# Shaping a minibinder against a DUF4375 protein

A tryptophan, with its broad double ring, is the most distinctive residue of this site on the DUF4375 domain-containing protein of Pseudoalteromonas ulvae. Our starting point is a 63-residue minibinder that rests against it. Every structure and outcome here is computed, and none comes from a binding experiment.

Target sequence: MYNSSAPSWLYEGSADYLAYEALLSLQSIPQSHYDFFLSTQYEECESALKQKALNNVDNTEYFFAAYSCGRIIFHAMSYQFNENDQFDFWNKLVRSSPVSGYSIEEFKNLITTNSKTNKLYDDFKKVTTSEQYALGAFRMLVGSIDIISTKK

Starting binder: MEEFLKRLEEYSPEEVIEELIEYIRENRDEEAIIFLFKYLRRQGLYDPDVFDEIIERLKEALE

This is the structural model for those sequences.
Amino acid sequence: MYNSSAPSWLYEGSADYLAYEALLSLQSIPQSHYDFFLSTQYEECESALKQKALNNVDNTEYFFAAYSCGRIIFHAMSYQFNENDQFDFWNKLVRSSPVSGYSIEEFKNLITTNSKTNKLYDDFKKVTTSEQYALGAFRMLVGSIDIISTKK
Amino acid sequence: MEEFLKRLEEYSPEEVIEELIEYIRENRDEEAIIFLFKYLRRQGLYDPDVFDEIIERLKEALE
């Protein structure tokens, strides 16, 4: 399933996230390898968000952010909303979406339905749509979930 | 194994999945695991039921 009108990060980032979660679950890489990779992707994402909101990287020199930012966002949502395993958020996204595929709207609905406050969605909205606030919102999104650089 | 991956271009999606799982069983190759999950996306097989089945098969292949 693939929605060609959706921003690329929704599909490219989820594929990368799921592949690396599978590697970790299968014990094919150690946690330290996964953590280091995640930190490199965080830095790569930040570099793009200094210039572009995530929904606007397609067809630009910042397209690499579809992968690096996308995976971090899926990691963050999974950390926040998973109940039983690392794939719960993605499963819910796919199952709550039309046959033609999920879009920003389904992603938004999943966040807003499962969040206690508007903060998570507000940060997400800025990351994806606001050139001025994307980087700062991204840092807040990731920092509030405590998934990167927690040992600083 | 570039020649292995090149050979897969001639196969149906189901055949590719079977060959990749067997390759992973024999070689325990993390890049092949990554390729498999990205392949599911490219083929429109990006479905939770397929994903769950593949994880179970890989657990068995790698045990």

The binder's third helix lies along the target from Tyr11 to Leu23, while the following loop and fourth helix reach target Trp90, Phe87 and Leu26. Each candidate adds mutations to the parent sequence, meaning the best binder so far.

1. What comes of changing aspartate 47 to valine, in a binder loop that grazes target Trp90? Predicted binding stays about level, and the parent sequence stands. Valine cannot be placed reliably, so contacts offer no explanation.

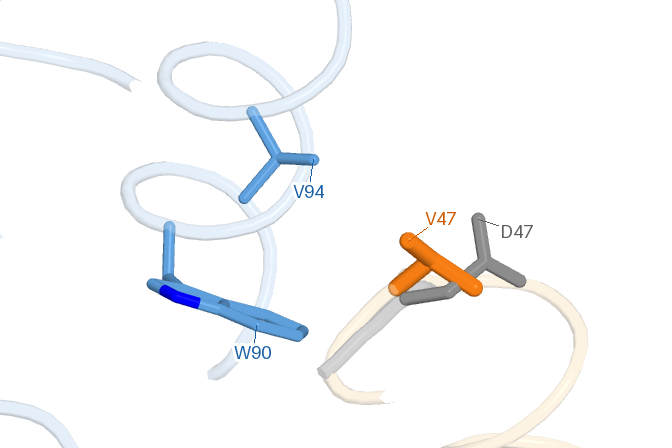
Aspartate 47 to valine near target Trp90 and Val94, with the old side chain gray, the new one orange and target residues blue. These views use one predicted model apiece and draw its polar contacts as dashes; a bond that most other predictions lack is treated as absent in the text.

2. How about lysine 59 to valine, where the fourth helix leans on target Leu26? No real change in binding is expected. Valine also meets Leu26, suggesting that this contact needs only nonpolar carbon.

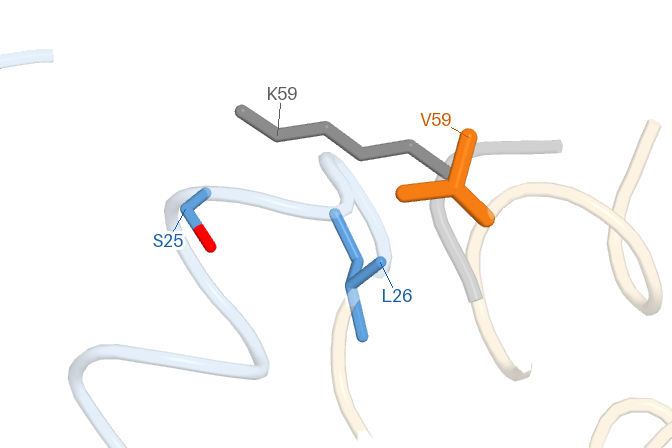
Lysine 59 to valine, beside target Ser25 and Leu26.

3. What if isoleucine 33 to tryptophan is paired with aspartate 49 to threonine? The isoleucine touches target Leu23, and the aspartate forms a salt bridge with target Arg95. This candidate is expected to be a weaker binder. Its placement is uncertain, and either added bulk or lost charge could be responsible.

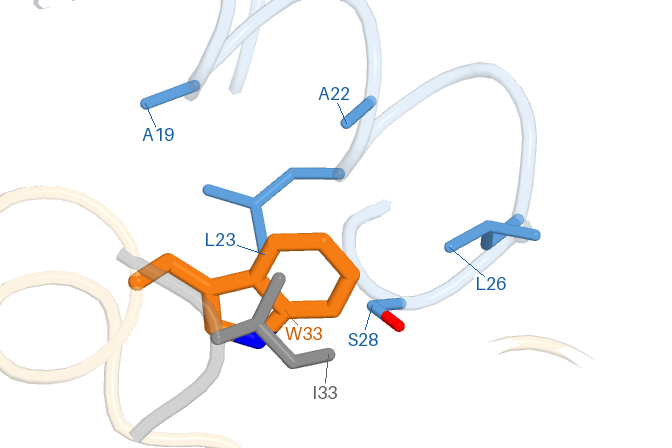
Isoleucine 33 to tryptophan, near target Leu23, Leu26 and Ser28.

4. What does leucine 58 to glutamate do to the fourth helix's contact with target Leu26? The prediction is a weaker binder. No dependable pose emerges, but a charge is plausibly a poor neighbor for that greasy side chain.

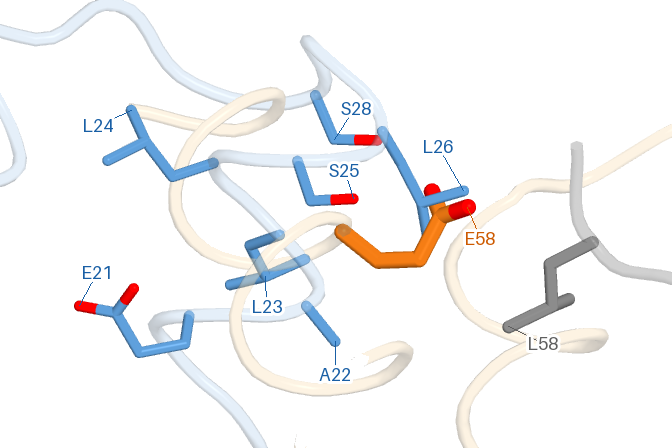
Leucine 58 to glutamate, overlaid on the parent's pose near target Ser25 and Leu26.

5. How do glutamate 30 to proline and tyrosine 46 to lysine fare together? The glutamate skims target Leu23 and nearby residues, while the tyrosine hydrogen-bonds to target Ser14 and the Ala15 backbone and touches Leu18 and Trp90. A weaker binder is expected. With no reliable pose, helix distortion by proline and loss of the aromatic ring both remain possible causes.

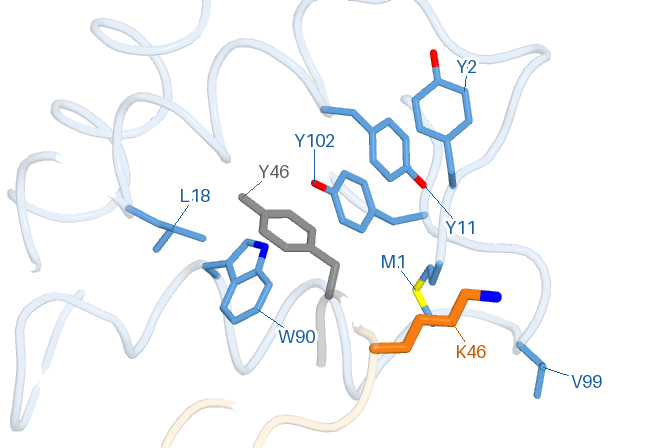
Tyrosine 46 to lysine, overlaid on the parent's pose near target Leu18, Trp90 and Tyr102.

6. What follows from isoleucine 55 to asparagine, where the fourth helix covers target Ala22? The result is expected to be a weaker binder. Its contacts are unresolved, though a short polar side chain probably covers this nonpolar spot poorly.

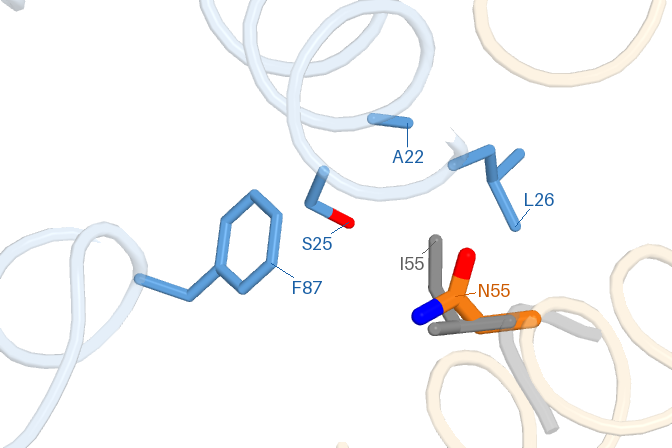
Isoleucine 55 to asparagine, among target Ala22, Ser25, Leu26 and Phe87.

7. Does aspartate 47 to glutamate matter, at the fringe of target Trp90? Computed binding is essentially unchanged. The longer acid still only brushes the ring, consistent with a peripheral position.

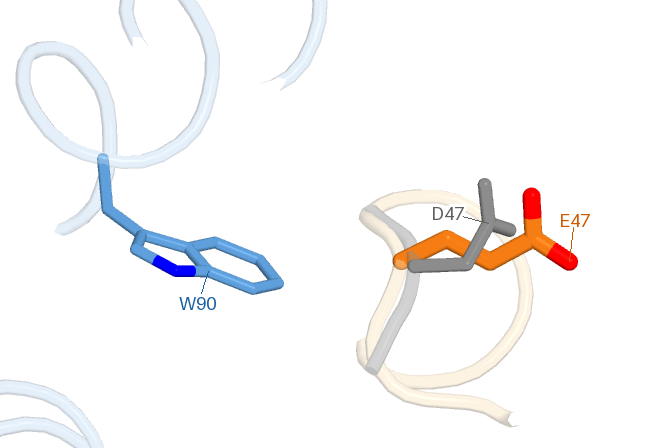
Aspartate 47 to glutamate, beside target Trp90.

8. What about arginine 41 to histidine? This third-helix arginine lies against target Tyr11 and Ala15 and forms a salt bridge with Glu12. The candidate is expected to be a much stronger binder and becomes the parent sequence. Histidine gives up the salt bridge but keeps the other contacts, reaches target Trp90 and Tyr102, and hydrogen-bonds to Ser14 and Tyr102. A compact polar ring apparently suits this pocket, even though some packing is lost elsewhere, including binder Ile55 on target Ala22.

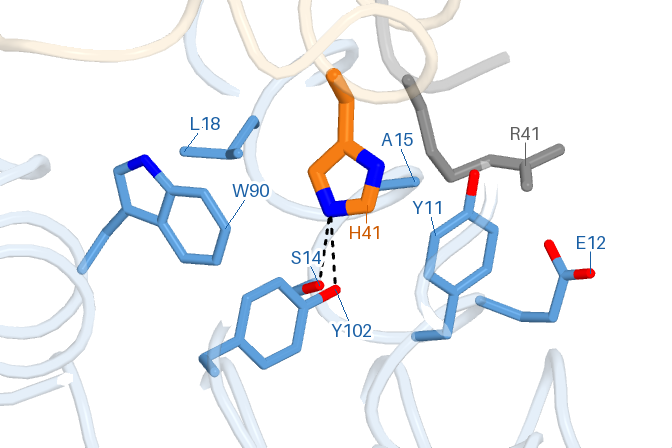
Arginine 41 to histidine, among target Tyr11, Glu12, Ser14, Trp90 and Tyr102.

9. How does histidine 41 to isoleucine play out, replacing the ring bonded to target Ser14 and Tyr102? It is expected to make a weaker binder. Isoleucine touches target Ala15, Leu18 and Trp90, but its side chain cannot hydrogen-bond, which likely explains the drop.

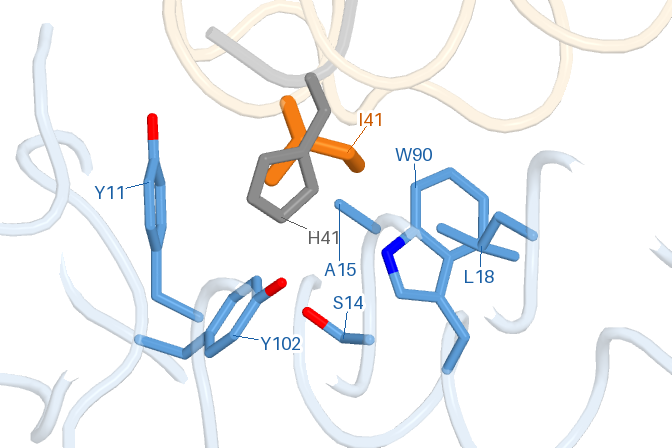
Histidine 41 to isoleucine, near target Ser14, Leu18, Trp90 and Tyr102.

10. What is the effect of isoleucine 33 to tyrosine, where the third helix now meets target Leu23 and Leu26? A much weaker binder is predicted. Tyrosine keeps those contacts and hydrogen-bonds to target Ser28, while binder Ile34 leaves Leu23. The large ring may displace its neighbor, but the contacts hardly explain so large a loss.

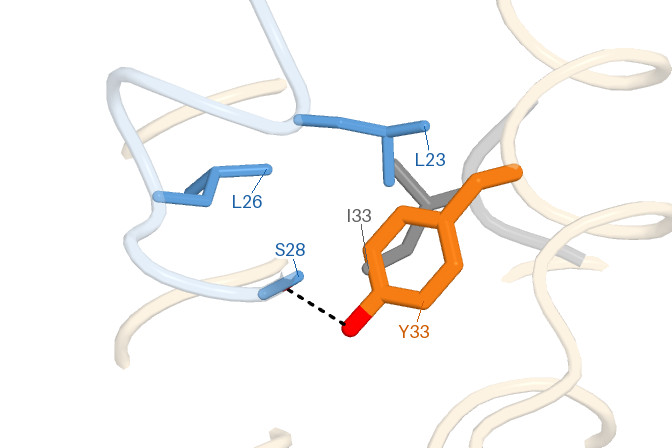
Isoleucine 33 to tyrosine, beside target Leu23, Leu26 and Ser28.

11. And histidine 41 to leucine, in the pocket lined by target Tyr11, Ser14 and Tyr102? This one is expected to be a much weaker binder. Leucine reaches only target Ala15 and Leu18. Like isoleucine it forfeits the hydrogen bonds, and losing Trp90 as well may deepen the penalty.

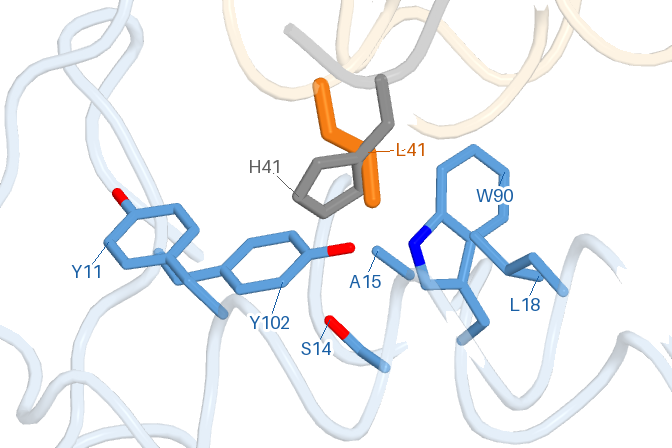
Histidine 41 to leucine, near target Ser14, Ala15, Leu18 and Tyr102.

12. What happens with isoleucine 33 to leucine, against target Leu23 and Leu26? The expectation is a weaker binder. Leucine retains Leu23 but loses Leu26, although binder Phe37 and Lys59 pick it up. Since the side chains are isomers, shape probably matters here.

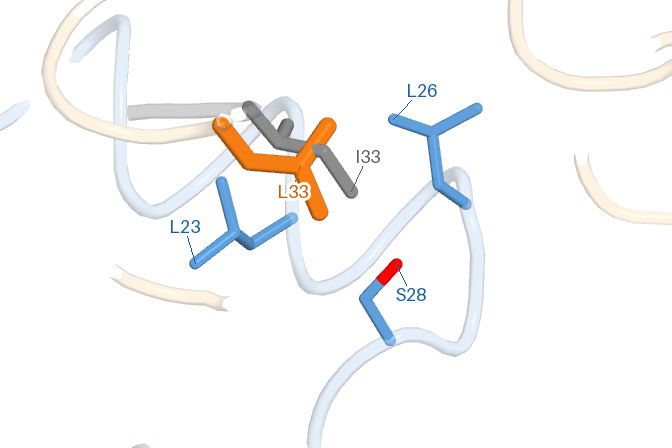
Isoleucine 33 to leucine, beside target Leu23, Leu26 and Ser28.

13. Where does lysine 38 to serine lead? This third-helix lysine rests on target Ala19 and forms a salt bridge with Asp16. The mutation is predicted to give a weaker binder. Serine makes no lasting target contact, presumably because it is too short.

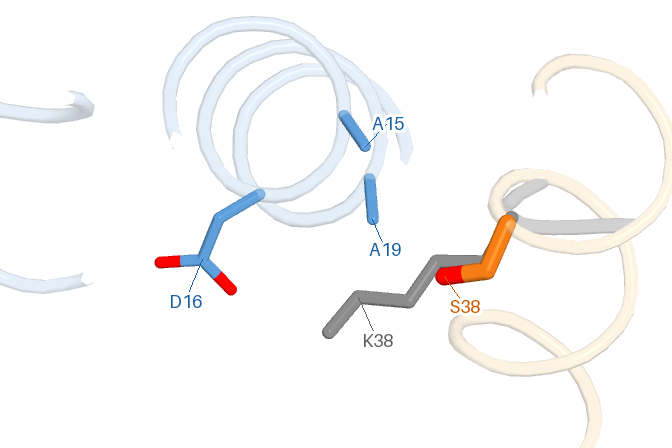
Lysine 38 to serine, near target Ala15, Asp16 and Ala19.

14. How does lysine 38 to glutamine affect that same pairing with target Asp16? Again, a weaker binder is expected. Glutamine only skims target Ala15, Asp16 and Ala19, suggesting that length without positive charge is not enough.

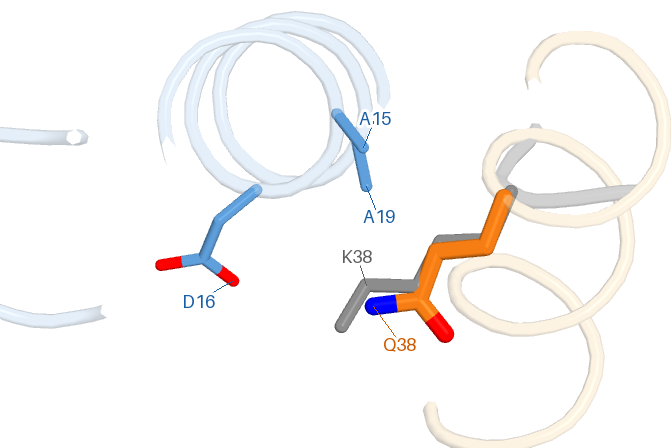
Lysine 38 to glutamine, near target Ala15, Asp16 and Ala19.

15. What of isoleucine 55 to glutamine, now that the isoleucine sits against target Phe87? Predicted binding is about the same, so the parent sequence is kept. Glutamine hydrogen-bonds to target Ser25, perhaps offsetting lost packing in a way the shorter asparagine could not in the earlier parent.

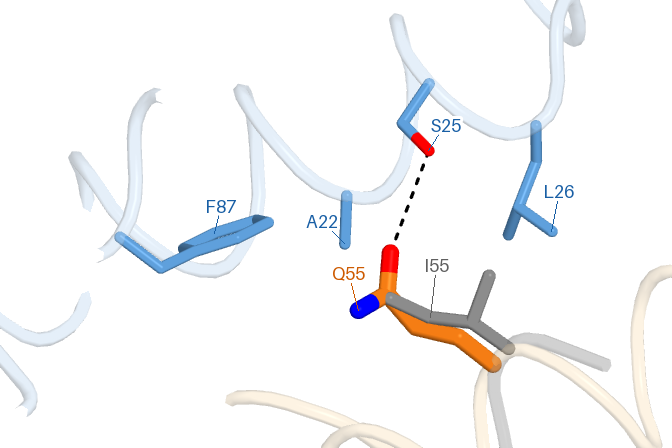
Isoleucine 55 to glutamine, among target Ala22, Ser25, Leu26 and Phe87.

16. What does isoleucine 55 to leucine bring to this spot beside target Phe87? The candidate is expected to be a stronger binder and takes over as the parent sequence. Leucine settles against target Ala22 and Leu26, and binder Lys59 regains Leu26. Branching farther from the backbone seems to fit this target helix better.

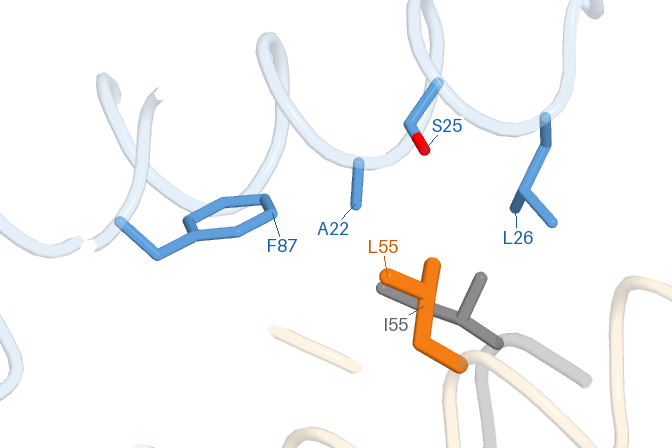
Isoleucine 55 to leucine, among target Ala22, Ser25, Leu26 and Phe87.

17. What if tyrosine 46 to leucine accompanies phenylalanine 51 to tyrosine? The loop tyrosine currently touches target Trp90, Val94 and Tyr102, and the fourth-helix phenylalanine meets target Leu18 and Phe87. A stronger binder is expected, and both mutations enter the parent sequence. Binder Leu46 keeps Trp90, while binder Tyr51 adds packing with Ala22 and Trp90 and hydrogen-bonds to the target backbone at Leu18 and Ala22. The new hydroxyl may help, but neither mutation can be credited alone.

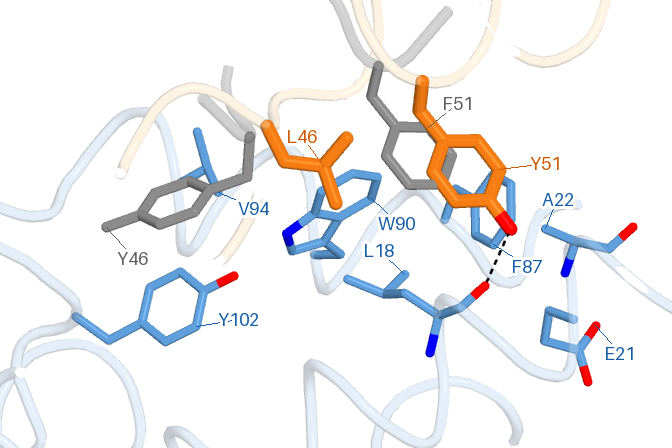
Tyrosine 46 to leucine and phenylalanine 51 to tyrosine, near target Leu18, Ala22, Phe87 and Trp90.

18. Does aspartate 47 to threonine make a difference, where the loop brushes target Trp90 and Val94? Binding is expected to hold steady, and the mutation is left behind. Threonine makes only glancing contact with Trp90, again suggesting a minor role.

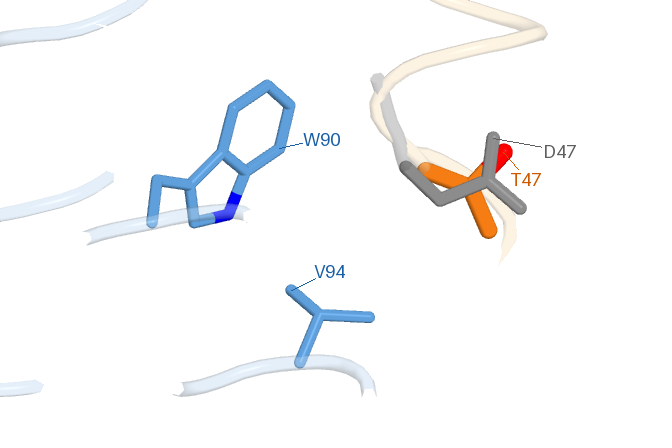
Aspartate 47 to threonine, beside target Trp90 and Val94.

The best design carries arginine 41 to histidine, tyrosine 46 to leucine, phenylalanine 51 to tyrosine and isoleucine 55 to leucine. It is expected to be a much stronger binder than the start, and its interface is modelled with confidence.

Final binder: MEEFLKRLEEYSPEEVIEELIEYIRENRDEEAIIFLFKYLHRQGLLDPDVYDEILERLKEALE

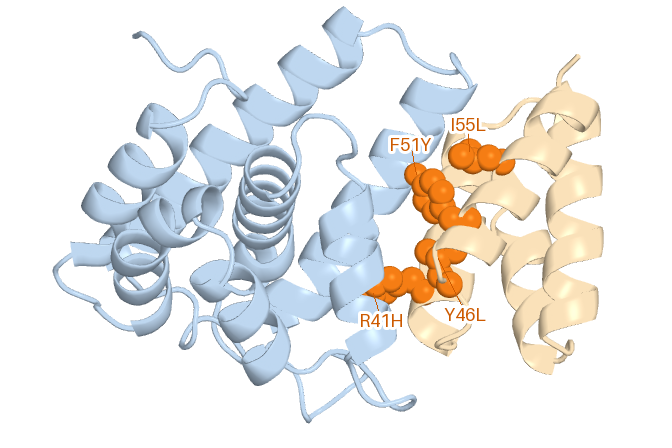
The final complex, with the target pale blue, the binder pale orange and the mutated side chains as orange spheres.

For this target, the predictions favor a nonpolar face with well-placed polar anchors. These are histidine at binder position 41, bonding to target Ser14 and Tyr102, and lysine at 38, pairing with target Asp16. Around target Trp90, they favor binder Leu46 and Tyr51 as a pair. The target's Ala22, Leu23 and Leu26 patch is best served by binder Ile33, Leu55 and Leu58. Binder Ile34, Phe37, Arg42 and Pro48 also make contact but are untested, while 47 and 59 tolerate the replacements tried.

On the binder, the predictions argue against aliphatic residues at 41, neutral ones at 38, an acid at 58, asparagine at 55, and tyrosine or leucine at 33. Shape appears to count alongside chemistry, since exchanging isoleucine for leucine is favored at 55 and disfavored at 33.